Substitutions in an antibody Fv directed at a Vibrio DUF2249 protein

A methionine on a helix of the target, a DUF2249 domain-containing protein from Vibrio, lay among the aliphatic side chains of an antibody Fv. All structures and outcomes described here were computed, so statements about binding express the predicted quality of an interface and were never tested by experiment.

Target sequence: MVNVTYLDVSELEPPQPMREICNTLATMSKGTVLHVFHRREPVPLYDMLREKYAFQHQQLQESCHHIYIWHLGDVKCEHYVRTALHANDRT

Starting Fv: VH: QVQLVQSGAEVKKPGSSVKVSCKASGGNFSDSLIGWVRQAPGQGLEWMGVILPILGLTDYPQRFQGRVTITADESTATAYMELRSLRSDDTAVYYCARVSFRASDIGGMDYWGQGTLVTVSS VL: DIQMTQSPSSLSASVGDRVTITCRASDMVEDYLNWYQHKPGEAPKLLIYSASSLQTGVPSRFSGSGSGTDFTLTINNLQPEDFATYYCQQIRNSPFSFGGGTKVEIK

Residues are numbered sequentially along each chain, not by an antibody convention, and binder positions are marked VH or VL. In the starting model, that methionine, target Met48, was covered by VH Leu33, Val50 and Leu57. Nearby, VH Leu52, Ile54 and Leu55 of CDR-H2 lay along the target helix bearing Cys22, Leu25 and Ala26. In CDR-H3, VH Phe101 met target Pro15 and Met18, while VH Ile106 met target Met18 and Pro44. Salt bridges joined VH Asp31 to target Arg19 and VL Asp31 to target Arg40. Each trial applied a pair of substitutions to the best design so far, so its outcome belonged to the pair.

Trial 1. VH L57N with VL Y32P was predicted to impair binding severely. VH Leu57 had rested against target Met48, Leu49 and Lys52. Asparagine kept part of that packing and hydrogen-bonded to the target backbone at Met48 and Leu49. In CDR-L1, VL Pro32 gave up the tyrosine's contact with target Pro44, and the adjacent VL Asp31 lost its salt bridge. The new hydrogen bonds probably could not repay the loss of nonpolar surface and an ion pair. The starting design was kept.

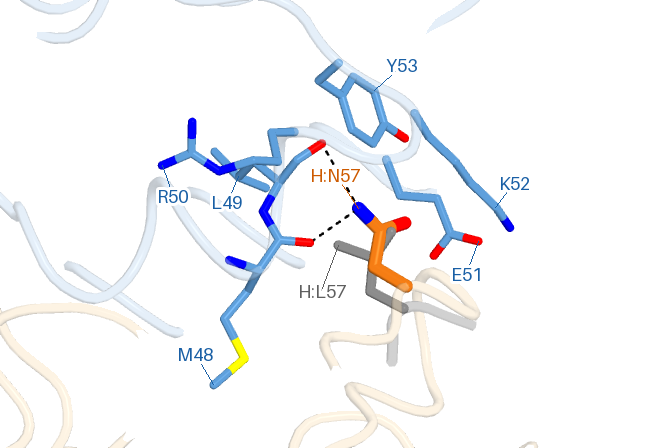
VH L57N is shown with the old side chain in gray, the new one in orange, and target residues Met48 through Tyr53 in blue. In every panel, a dashed line is a polar contact in that particular model; the text goes by what most predictions agree on, which may be fewer bonds.

Trial 2. VH R102K with VL Q55E was predicted to be beneficial. Arginine and lysine at VH position 102, in CDR-H3, both merely grazed target Pro14, and neither residue at VL position 55, in CDR-L2, made lasting contact with the target. The contacts did not explain the gain. Both substitutions were carried forward.

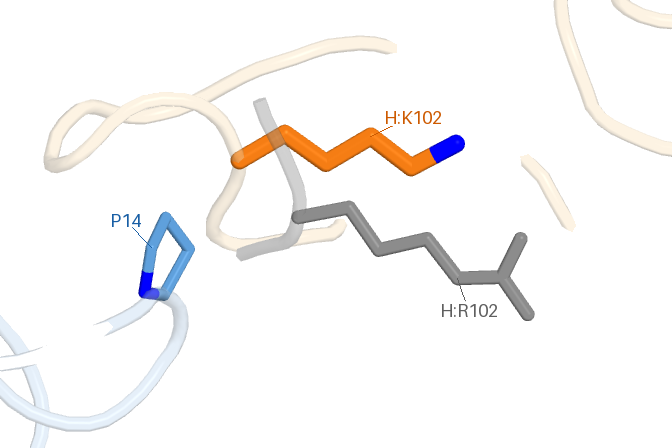
VH R102K is shown beside target Pro14.

Trial 3. With VL D31H and VL Y32R, predicted affinity decreased. Histidine abolished the salt bridge from CDR-L1 to target Arg40. In the best design so far, VL Tyr32 lay against target Val43 and Pro44 and hydrogen-bonded to the backbone of target Glu41; arginine preserved the packing but not the bond. Removing a negative charge and adding a positive one probably suited the neighborhood of target Arg40 poorly. Neither change was retained.

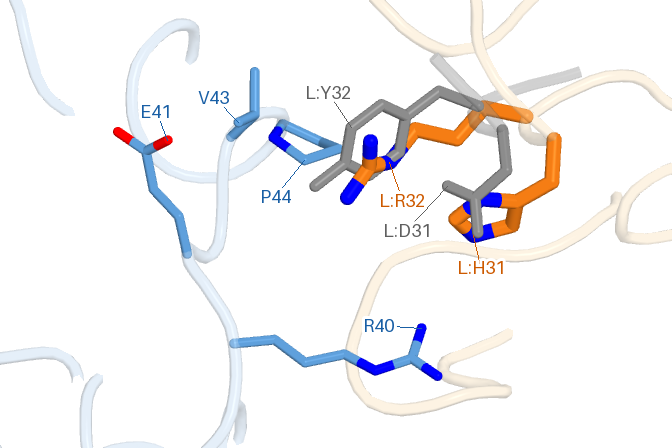
VL D31H and Y32R are shown with target Arg40, Glu41, Val43 and Pro44.

Trial 4. VH V50W and VH L57K were predicted to destabilize the complex. Tryptophan kept the valine's contact with target Met48 and extended to Asp47. VH Lys57 still touched target Met48 and Lys52 but exchanged Leu49 for Arg50. This put a positive charge near basic target residues, and the large indole may have crowded a space that valine already filled. The pair was discarded.

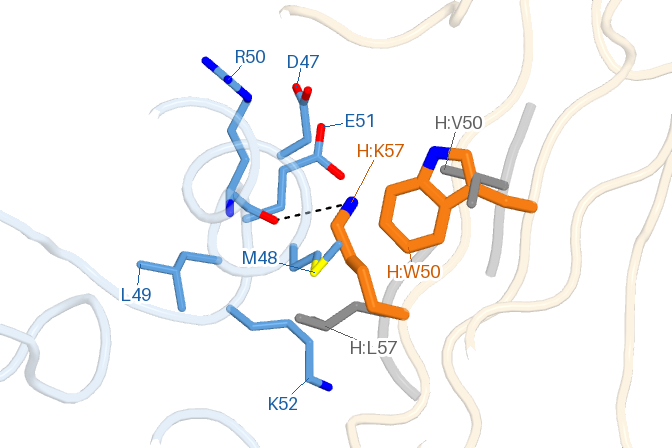
VH V50W and L57K are shown with the target segment from Asp47 to Lys52.

Trial 5. The combination of VH L57M and VH A103L was predicted to be deleterious. Methionine reached the same target residues as leucine: Met48, Leu49 and Lys52. VH position 103 stayed peripheral, with leucine only brushing target Arg40. The clearest difference was that VH Leu55 lost its backbone hydrogen bond to target Lys52, which suggested a small shift in CDR-H2, although the contacts offered little further explanation. The best design so far was unchanged.

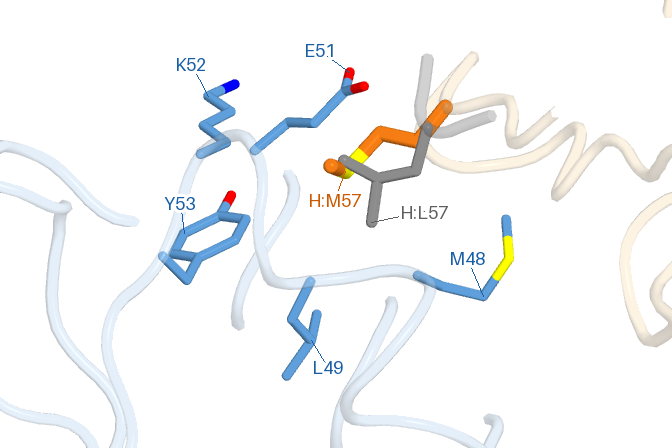
VH L57M is shown among target Met48, Leu49, Glu51, Lys52 and Tyr53.

Trial 6. VH I54F with VH L57D was predicted to destabilize the complex greatly. The Fv could not be placed reliably on the target, so no new contacts could be assigned. Previously, VH Ile54 had lain against target Asn23 and Ala26, and VH Leu57 against the target's Met48 patch. A bulkier ring against the helix, or a carboxylate on nonpolar surface, could plausibly have disturbed the fit. Both substitutions were dropped.

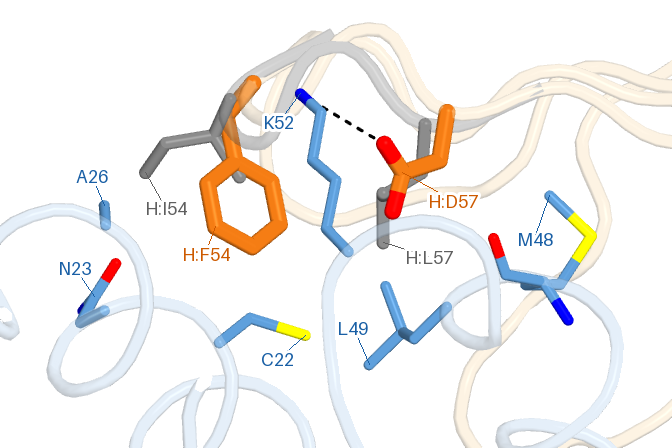
VH I54F and L57D are shown with target Cys22, Asn23, Ala26, Met48, Leu49 and Lys52.

Trial 7. After VH V99I and VH S104D, predicted affinity increased. VH Ser104 had offered a hydrogen bond to target Arg39. Aspartate formed a salt bridge there instead, settled against target His38 and Arg40, and made a backbone hydrogen bond to His38. VL Tyr32 also gained a hydrogen bond to target Arg40. Since VH position 99 had no persistent target contact before or after, charge complementarity with this basic stretch was the likelier cause, though an indirect effect of the isoleucine remained possible. Both substitutions were carried forward.

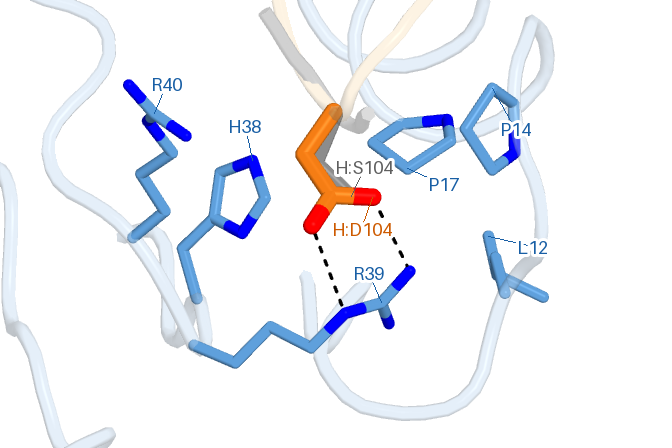
VH S104D is shown with nearby target residues, including His38, Arg39 and Arg40.

Trial 8. VL I91D and VL S94Y, both in CDR-L3, were predicted to be strongly deleterious. Tyrosine reproduced the serine's packing and backbone hydrogen bond with target Asp47, and VL position 91 remained at the fringe of target Pro44. Elsewhere, VH Phe101 lost contact with target Arg19. These modest changes did not account for so large an effect; one possibility was that aspartate placed a charge in a sheltered part of the Fv. The pair was set aside.

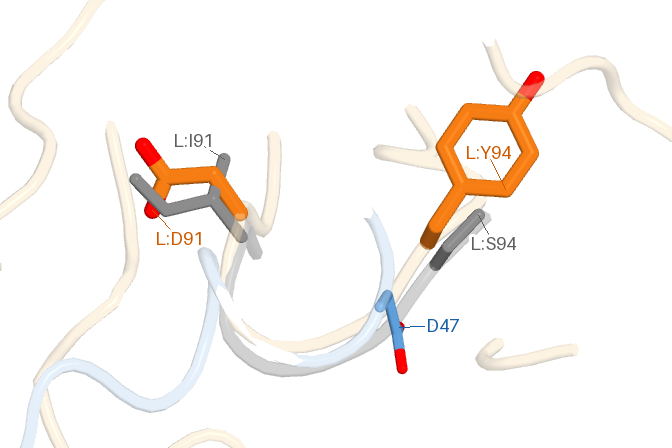
VL I91D and S94Y are shown with target Asp47.

Trial 9. VH L55P together with VH L57E was predicted to impair binding. Proline maintained the leucine's contacts with target Cys22, Leu25 and Ala26. VH Glu57 formed a salt bridge with target Lys52 and touched Tyr53, but no longer covered target Met48 and Leu49. The ion pair may have been worth less than the hydrophobic packing it displaced, and proline may also have constrained the loop. Neither substitution was kept.

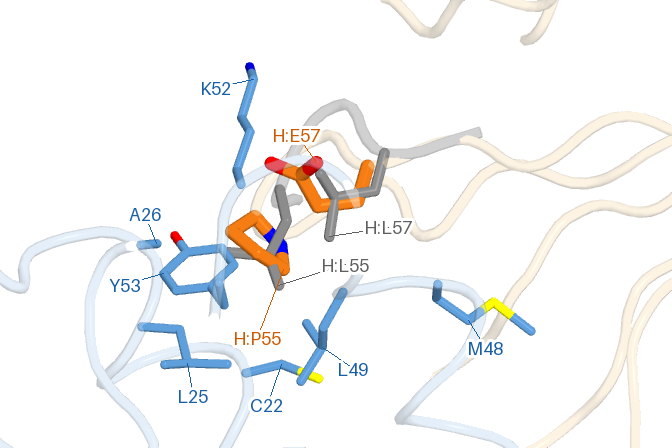
VH L55P and L57E are shown with target Cys22, Leu25, Ala26, Met48, Leu49, Lys52 and Tyr53.

Trial 10. With VH F101I and VL D31N, predicted affinity decreased sharply. The ring of VH Phe101 had spanned target Pro15, Met18, Arg19 and Cys22. Isoleucine reached target Pro14, Pro15 and Met18, leaving the rest of that helical surface. Neutral VL Asn31 lost the salt bridge to target Arg40, and VL Tyr32 lost both its packing against that arginine and its bond to the target Glu41 backbone. Despite some new contacts elsewhere, both regions appeared to suffer, and the pair was rejected.

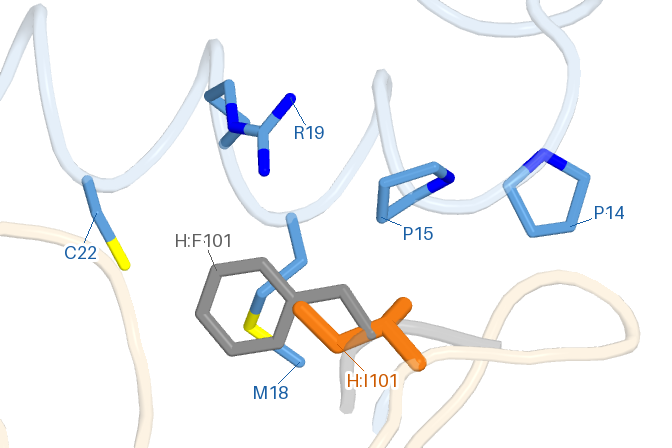
VH F101I is shown with target Pro14, Pro15, Met18, Arg19 and Cys22.

Trial 11. VH L55V and VH F101Y were predicted to stabilize the complex. Valine kept contact with target Leu25 and Ala26, exchanged Cys22 for Tyr53, and made a backbone hydrogen bond to target Lys52. VH Tyr101 also left target Cys22 but held an aromatic ring against Pro15, Met18 and Arg19. In addition, VH Asp31 gained a hydrogen bond to target Asn23. These conservative changes may have let the loops settle more favorably while preserving their chemistry. Both were carried forward.

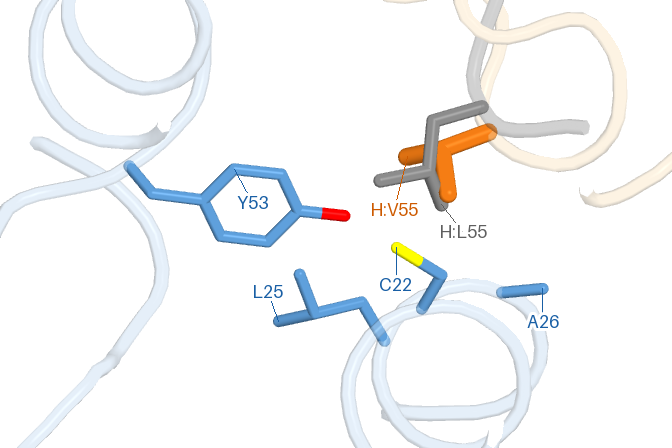
VH L55V is shown with target Cys22, Leu25, Ala26 and Tyr53.

Trial 12. VH Y101E with VL F96M was predicted to impair binding greatly. Glutamate formed a salt bridge with target Arg19 but lost the ring's contact with Met18. The bond from VH Asp31 to target Asn23 disappeared, as did the contact between VH Val55 and target Tyr53. VL position 96 only skimmed target Pro44 in either form, although its ring may have supported the Fv internally. As in trial 9, a new salt bridge apparently failed to offset lost packing, and the pair was not retained.

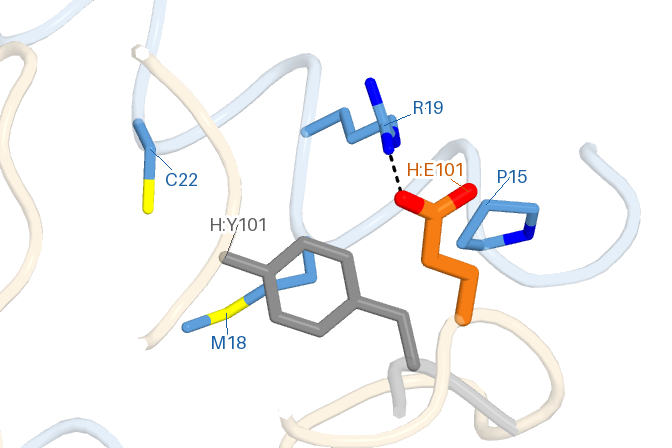
VH Y101E is shown with target Pro15, Met18, Arg19 and Cys22.

Trial 13. The CDR-H3 pair VH Y101I and VH I106S was predicted to be highly deleterious. VH Ile101 touched target Pro15 and Met18 but no longer Arg19, and the small, polar VH Ser106 gave up target Pro44. Between them, VH Asp104 lost its salt bridge to target Arg39 and its contact with Arg40. The original side chains may therefore have helped position the whole loop. The best design so far stood.

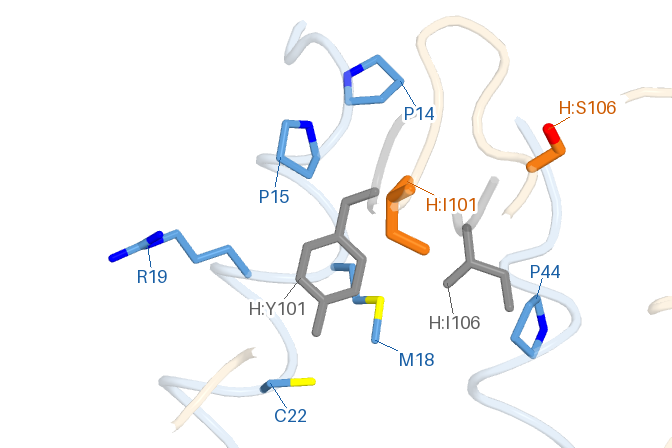
VH Y101I and I106S are shown with target residues including Pro15, Met18, Arg19 and Pro44.

Trial 14. Following VH Y101G and VL Y32F, predicted affinity decreased steeply. Glycine left only glancing contact with target Pro14 and Pro15, where tyrosine had covered Pro15, Met18 and Arg19. VL Phe32 still lay against target Val43 and Pro44 but, lacking a hydroxyl, lost the hydrogen bonds to target Arg40 and the Glu41 backbone. VH Asp104 also replaced VH Asp105 in a salt bridge to target Arg40. Removal of the ring was plausibly the greater cost, but the effects could not be separated. Both changes were discarded.

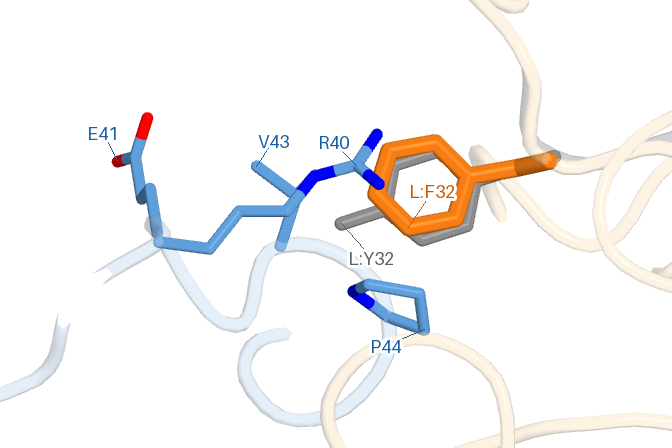
VL Y32F is shown with target Arg40, Glu41, Val43 and Pro44.

Trial 15. VH I51M and VL R92Y were predicted to destabilize the complex severely. No dependable binding geometry emerged. VH Ile51 had been only marginally in contact with target Met48, and VL Arg92 had leaned against target Val43. Those contacts alone did not explain the result, and the substitutions were dropped.

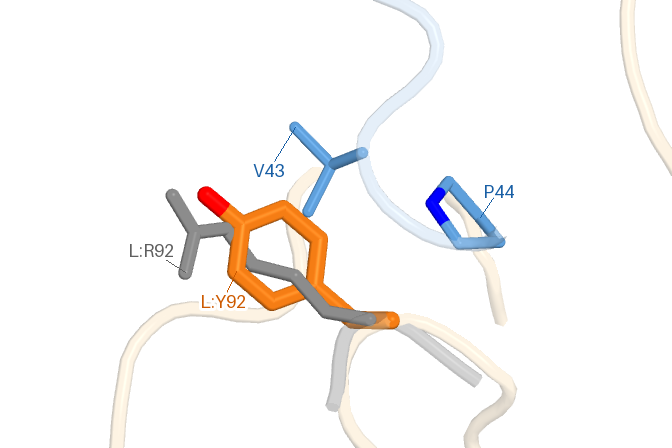
VL R92Y is shown with target Val43 and Pro44.

Trial 16. VH V55N with VH I106P was predicted to be strongly deleterious. Again, the placement of the Fv was too uncertain to define new contacts. VH Val55 had fitted against target Leu25, Ala26 and Tyr53, and VH Ile106 against target Pro44. A polar amide probably matched the first surface poorly, while proline may have distorted CDR-H3. Neither was adopted.

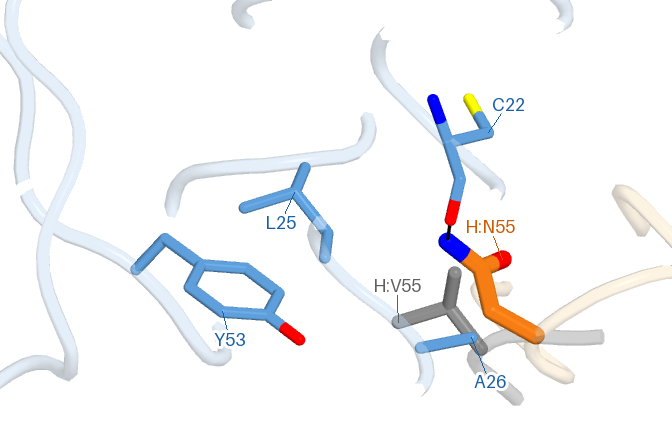
VH V55N is shown with target Cys22, Leu25, Ala26 and Tyr53.

The best design overall came from trial 11. It carried VH L55V, V99I, F101Y, R102K and S104D, together with VL Q55E. Its interface was modelled with confidence, and it was predicted to bind far better than the starting Fv.

Final Fv: VH: QVQLVQSGAEVKKPGSSVKVSCKASGGNFSDSLIGWVRQAPGQGLEWMGVILPIVGLTDYPQRFQGRVTITADESTATAYMELRSLRSDDTAVYYCARISYKADDIGGMDYWGQGTLVTVSS VL: DIQMTQSPSSLSASVGDRVTITCRASDMVEDYLNWYQHKPGEAPKLLIYSASSLETGVPSRFSGSGSGTDFTLTINNLQPEDFATYYCQQIRNSPFSFGGGTKVEIK

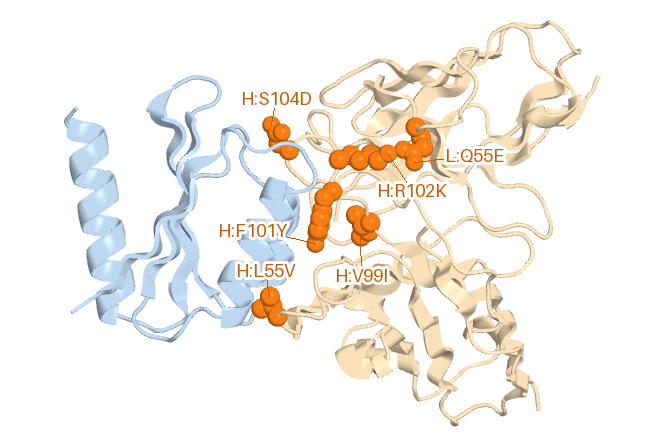
The whole final complex is shown with the target in pale blue, the Fv in pale orange, and the side chains that differ from the start as orange spheres.

Against this target, the predictions favored close nonpolar packing combined with acidic partners for its arginines. Leucine at VH position 57, flanked by VH Leu33 and Val50, covered target Met48, and an aliphatic residue at VH position 55 suited target Leu25 and Ala26. The favored designs had phenylalanine or tyrosine at VH position 101 over target Pro15, Met18 and Arg19, and VH Ile106 against target Pro44. VL Tyr32 supplied both a ring for target Val43 and Pro44 and a hydroxyl for the adjoining loop. VH Asp31 paired with target Arg19, VH Asp104 with target Arg39, and VH Asp105 and VL Asp31 with target Arg40.

The predictions disfavored designs that removed the ring at VH position 101, replaced VH Leu57, VH Ile106, VL Asp31 or VL Tyr32, put proline into the contacting loops, or gained a salt bridge at the expense of hydrophobic packing. Because substitutions came in pairs, these preferences remained inferences, best supported at VH positions 57 and 101 and VL position 32, where several different replacements pointed the same way.